# Redesigning a minibinder for an acetyltransferase

The target was an acetyltransferase, or possibly one domain of it.

Target sequence: MKIVPINAATLPIYRDELARLLTDAVTHGASVGYDTLIPHEDAESYFHSLRPALAKGELLLWIARDERGVIGTVQLELCQKPNGRNRAEVQKLLVHSRARRNGVGQALMKALEQSALQQQRGLLYLDTQAGSAAEALYRSLGYRCLGELPDYAAAPDGYYHPTVIYYKRLFAVNQPSRAIAS

Starting binder: SSSSAEEIAERLARKVQNLIWEIVDDMAETGEFTDESEKKLKKVFKIAAKFLKVAARSGESSRAIRRLKKRLERLVEAFLEFVRAFLARRQ

All structures and binding effects here were computed, not measured, and could be mistaken.

## Round 1: R71H

We began with R71H in the binder's third helix. The arginine formed salt bridges with the target's D16 and E17 and lay against its like-charged R20.

As a result of R71H, predicted affinity decreased, and the starting design remained the baseline. Histidine only rested against D16. Shorter and mostly uncharged, it was probably a poorer partner for these acids.

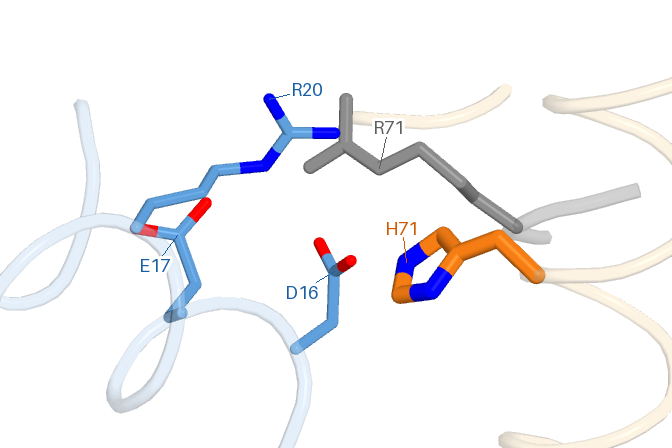
R71H beside the target's D16, E17 and R20, with the old side chain gray, the new one orange and target residues blue. The close-ups each come from a single predicted structure, whose polar contacts are dashed; the text goes by what most predictions agree on, which may be fewer bonds.

## Round 2: L75Y/F79H

Further along that helix, L75 packed against the target's I13, which F79 only grazed.

With L75Y/F79H in place, predicted binding fell sharply. No reliable bound structure emerged. More polar groups may have suited the greasy isoleucine poorly, though we could not separate the replacements.

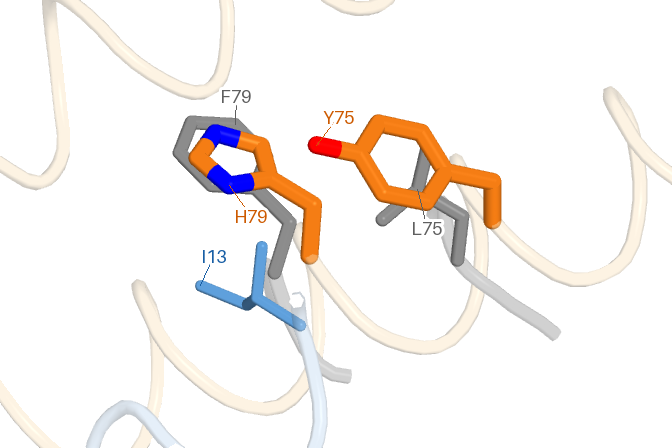
L75Y/F79H near the target's I13.

## Round 3: D25S/R67Q/F79Y/F82R

The binder's D25, in helix 1, made salt bridges to the target's K2 and R65 and a hydrogen bond to its Y14. In helix 3, R67 had no lasting contact, F79 brushed the target's I13, and F82 covered its A9 and T10.

The affinity prediction was a steep decline from the baseline. The binder could not be placed with confidence. Losing the aspartate's charge or putting arginine on a largely nonpolar patch could each have contributed.

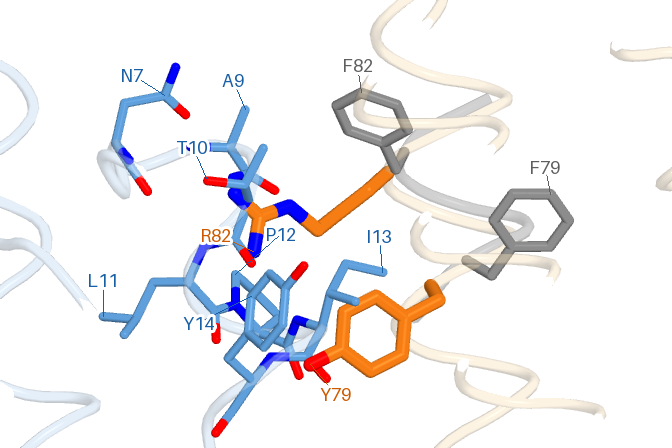
F82R and F79Y, overlaid on the earlier pose, by the target's A9, T10, P12 and I13.

## Round 4: R71G/A78Q/F79Y/F82Y

These replacements all lay in helix 3. R71 paired with the target's D16 and E17, A78 sat on its P12, F79 skimmed its I13, and F82 lay over its A9 and T10.

As a result, computed affinity decreased. Q78 added a hydrogen bond to the P12 backbone and both tyrosines kept the old contacts, but G71 held nothing and the binder's L75 left I13. The missing arginine was a plausible cause.

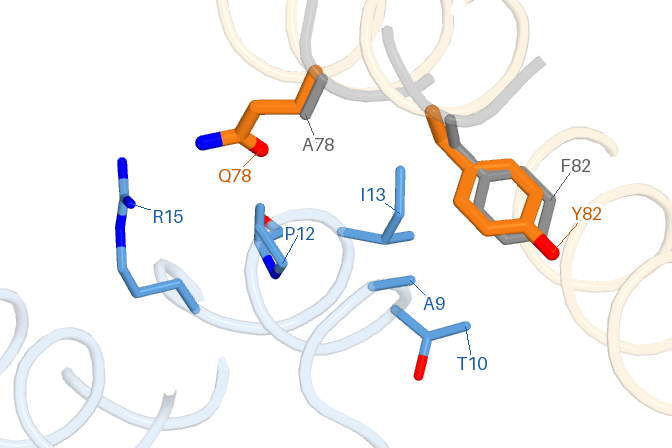
F82Y and A78Q by the target's A9, T10, P12 and I13.

## Round 5: A78P

Next came A78P alone, at the helix 3 alanine that rested on the target's P12.

With proline in place, predicted binding rose, and this became the baseline. P78 touched both P12 and I13, and the binder's F82 now reached I13 too. Proline usually strains a helix, but here its compact ring seemed to fit the nonpolar surface, outweighing some contacts lost in helix 1.

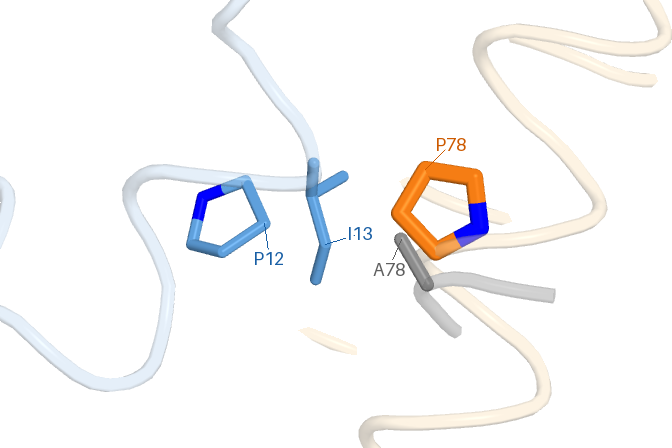
A78P against the target's P12 and I13.

## Round 6: D25L/R74D

Here both old residues formed salt bridges: D25 in helix 1 with the target's K2 and R65, and R74 in helix 3 with its D16 and E41.

Predicted affinity dropped far below the baseline, and no dependable complex was found. Leucine could not pair with the basic residues, and aspartate would have faced other acids, so either replacement might have been responsible.

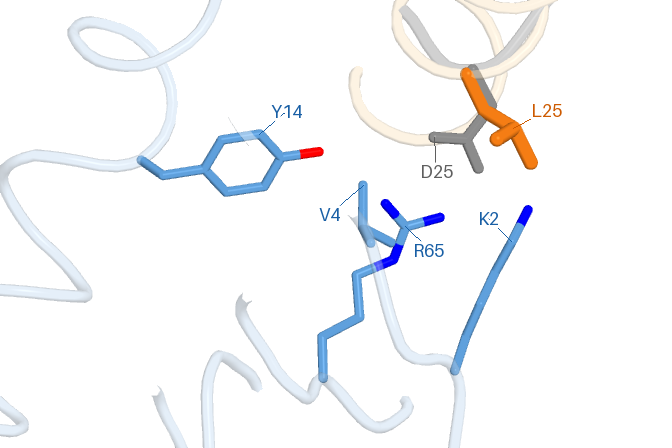
D25L, overlaid on the earlier pose, near the target's K2, V4, Y14 and R65.

## Round 7: R14L/Q17M/W21R/S37D

In helix 1, R14 and Q17 lightly touched the target's loop at E67 and R68, while W21 packed against its Y14, R65 and G69. S37, in helix 2, had no steady partner.

As a result of these replacements, modelled affinity decreased greatly. L14 settled on R68, while M17 and D37 held nothing. R21 gained a salt bridge to the target's E17 as the binder's R71 lost one. I suspect that exchanging an aromatic ring for a positive charge beside the target's R65 was costly.

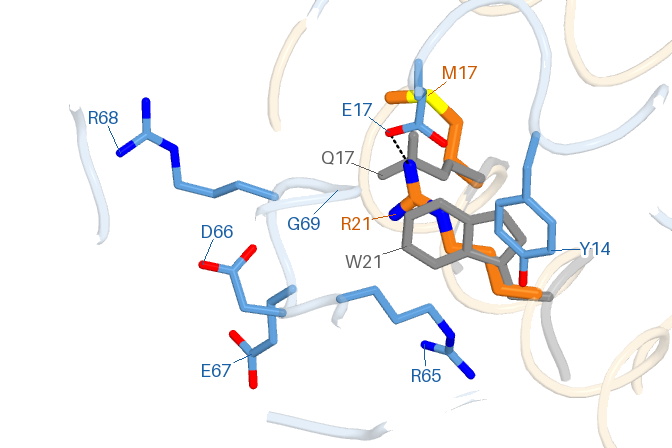
W21R and Q17M near the target's Y14, E17, R65 and R68.

## Round 8: Q17R/N18E/L75Y/F82E

Q17 and N18 in helix 1 brushed the target's E67 loop. In helix 3, L75 now only grazed the target's I13, while F82 covered its A9, T10 and I13.

With these replacements in place, predicted binding fell. R17 made a salt bridge to the target's E17, but E18 and Y75 stayed marginal, and E82 kept only I13. The new charge pair may not have repaid the lost ring.

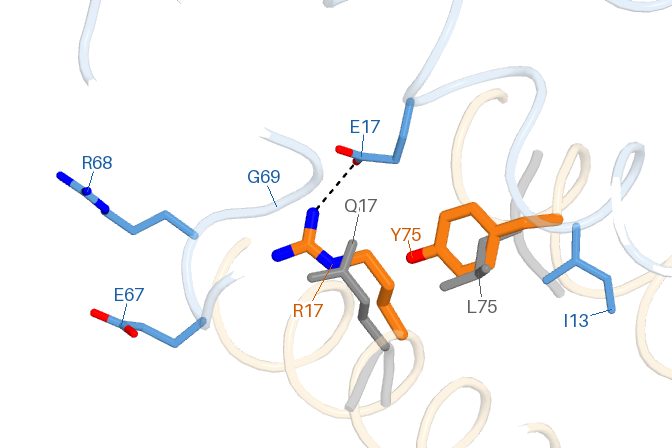
Q17R and L75Y near the target's I13, E17, E67 and R68.

## Round 9: R14L/R74K

R14, in helix 1, hardly reached the target's E67 and R68. R74, in helix 3, paired with its D16 and E41 but came close to its R20.

The affinity prediction improved on the baseline, and we carried both replacements forward. L14 packed on R68, and the binder's Q17 and N18 hydrogen-bonded to that loop's backbone. K74 bridged D16 and E44 without crowding R20. Both may have eased repulsion from target arginines, though neither was tested alone.

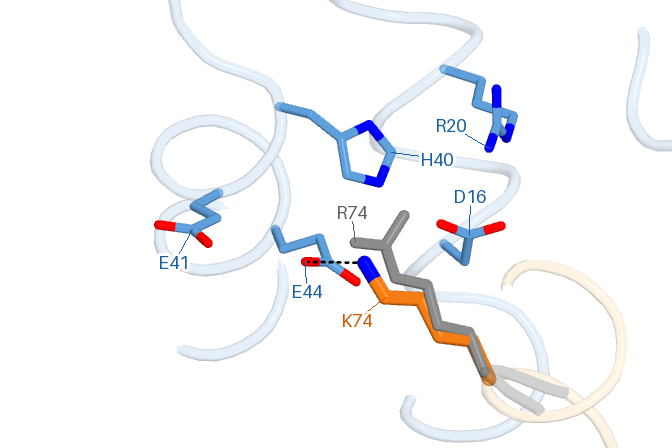
R74K among the target's D16, R20, E41 and E44.

## Round 10: L14F/N18K/L75Y/F82L

In helix 1, L14 lay on the target's R68 and N18 bonded to its E67 backbone. In helix 3, L75 skimmed the target's I13 and F82 spanned its A9, T10 and I13.

As a result of these replacements, expected affinity decreased. F14 kept its contact, K18 formed a salt bridge with E67, and Y75 stayed peripheral, but L82 scarcely reached its patch. Thinner packing there and the loss of backbone hydrogen bonds to the loop were possible causes.

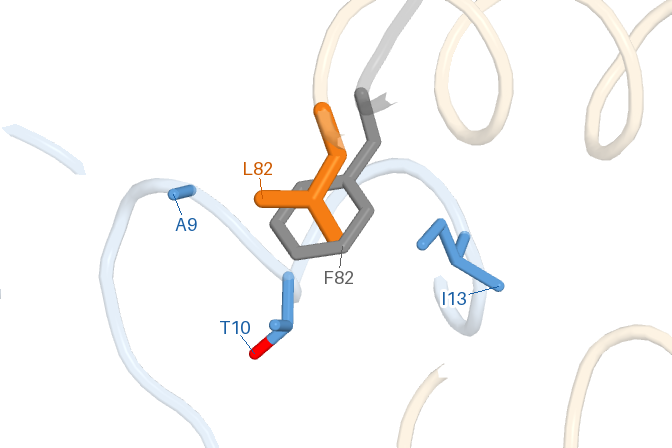
F82L by the target's A9, T10 and I13.

## Round 11: Q17P/D25E/E29D/F82G

In helix 1, Q17 bonded to the target's R68 backbone, D25 paired with its K2 and R65, and E29 also paired with K2. F82, in helix 3, covered the patch around the target's I13.

With this set in place, predicted binding fell steeply. There was no trustworthy structure to inspect. Proline might have distorted the helix, the acids changed reach, and glycine removed the ring altogether.

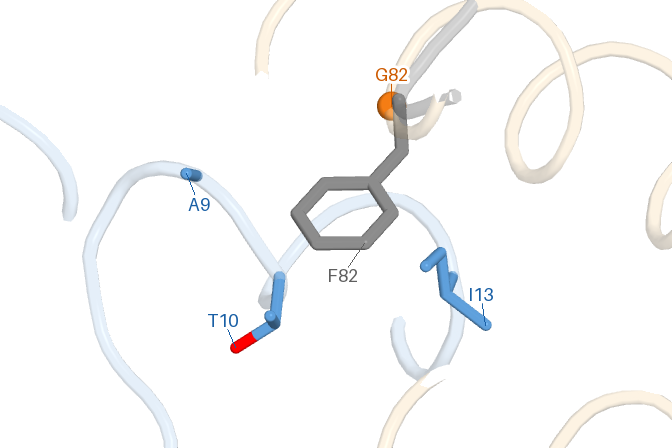
F82G, overlaid on the earlier pose, by the target's A9, T10 and I13.

## Round 12: V24A/F82M

V24 in helix 1 and F82 in helix 3 both packed on the target's I13, with F82 extending to its A9 and T10.

Computed affinity ended far below the baseline. Both new residues still touched I13, although M82 lost A9 and the binder's P78 lost I13. Looser packing was plausible, but the contacts did not explain so large a drop.

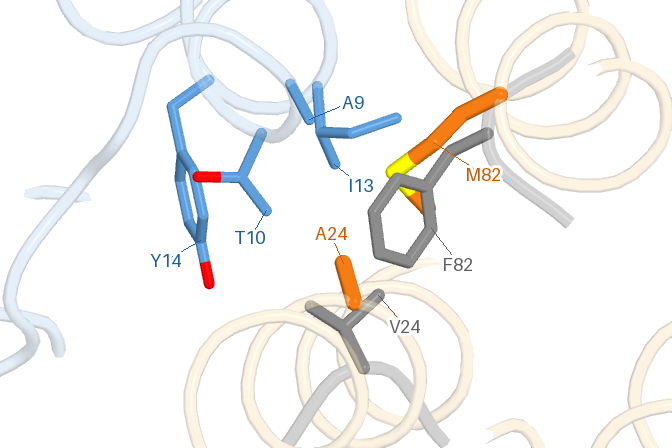
V24A/F82M around the target's A9, T10, I13 and Y14.

## Round 13: Q17H/F82Y

Q17 in helix 1 bonded to the target's R68 backbone, and F82 in helix 3 lay across its A9, T10 and I13.

After Q17H/F82Y, predicted affinity held, and we kept the baseline. Tyrosine preserved the ring's contacts, while histidine gave up the hydrogen bond and merely brushed the target's E17. That bond appeared dispensable.

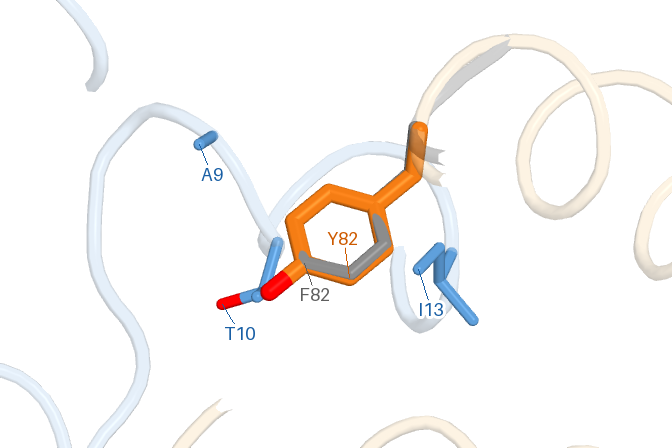
F82Y by the target's A9, T10 and I13.

## Round 14: S61V

S61V altered a binder loop residue with no lasting target contact.

With valine in place, modelled binding stayed level, and the baseline stood. Valine found no partner either, which likely explained the result.

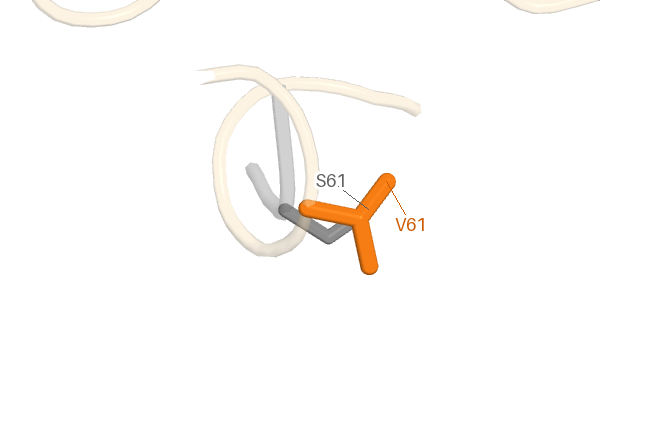
S61V, with no target residue close enough to draw.

## Round 15: F82Y

F82Y then came alone, at the helix 3 ring over the target's A9, T10 and I13.

The affinity prediction showed no real departure from the baseline, which we retained. The contacts were the same, suggesting that the ring did the work and the hydroxyl was simply tolerated.

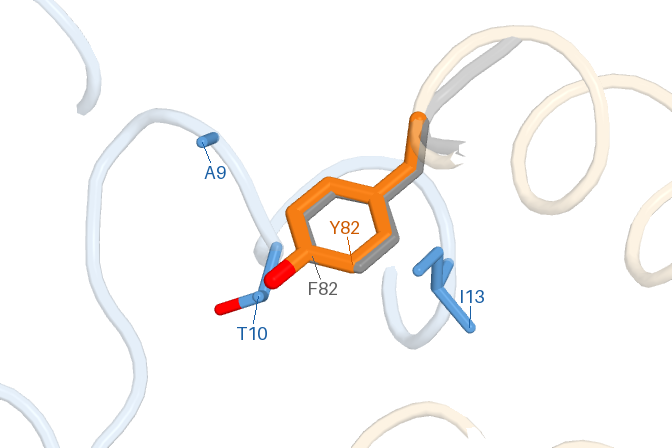
F82Y over the target's A9, T10 and I13.

## Round 16: S3R/W21Y/R57A/F82Y

S3 in helix 1 and R57 in helix 2 had no steady target contacts. The binder's W21 packed on the target's Y14, R65 and G69, and its F82 on A9, T10 and I13.

As a result of these replacements, predicted affinity increased, and all were carried forward. Y21 kept Y14 and R65 and added a hydrogen bond to the target's E17, which lost its salt bridge to the binder's R71. Since R3 and A57 made no lasting contact and F82Y alone had been neutral, W21Y was the likeliest contributor, though it was not isolated.

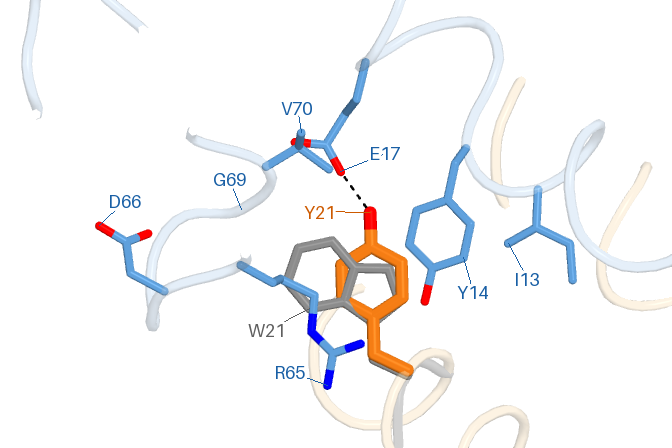
W21Y among the target's Y14, E17, R65 and G69.

## Round 17: Q17M/I20V

In helix 1, Q17 bonded to the target's R68 backbone and I20 just touched its I13.

With Q17M/I20V in place, predicted binding stayed level, so the baseline was unchanged. Methionine packed on R68 and G69, perhaps offsetting the lost bond, and valine remained marginal.

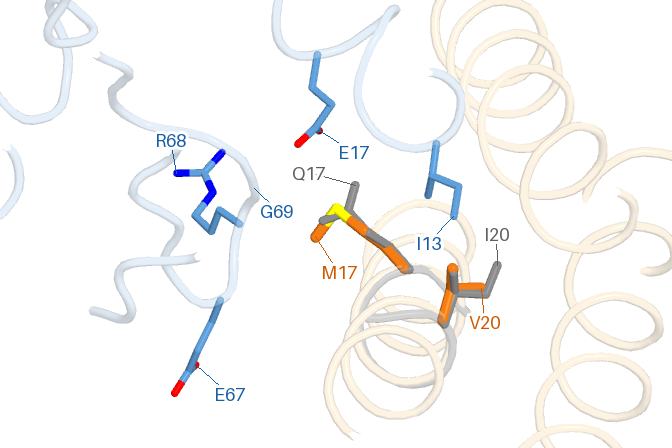
Q17M/I20V near the target's I13, E17, R68 and G69.

## What the predictions favored

The best design came from round 16 and carried S3R/R14L/W21Y/R57A/R74K/A78P/F82Y. Its interface was modelled confidently, and it was predicted to bind far better than the start.

Final binder: SSRSAEEIAERLALKVQNLIYEIVDDMAETGEFTDESEKKLKKVFKIAAKFLKVAAASGESSRAIRRLKKRLEKLVEPFLEYVRAFLARRQ

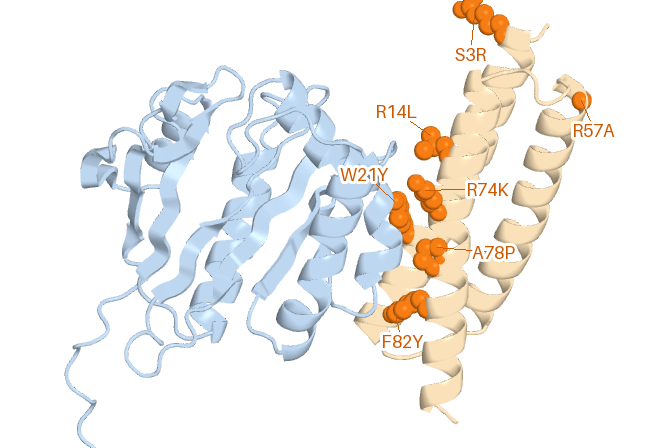
The final complex, with the target pale blue, the binder pale orange and side chains changed from the start as orange spheres.

The predictions favored close, largely nonpolar cover for the target's A9, T10, P12 and I13: proline at binder position 78, phenylalanine or tyrosine at 82, and valine at 24. At binder position 21 they favored an aromatic ring against the target's Y14 and R65, with tyrosine also reaching its E17. Binder L14 and N18 held the target's E67 and R68 loop, while position 17 accepted several side chains.

Around that core, the favored design matched charges. Binder D25 and E29 faced the target's K2, D25 also paired with R65, and binder K74 met D16 and E44. Arginine was preferred to histidine at binder position 71, although its salt bridges did not persist.

The predictions argued against replacing D25, putting an acid at 74, losing the ring at 21 or 82, shrinking V24, or placing tyrosine at 75. Those warnings came from combined replacements, so each remained tentative. Above all, a new salt bridge was not enough to improve predicted binding when an aromatic contact was given up alongside it.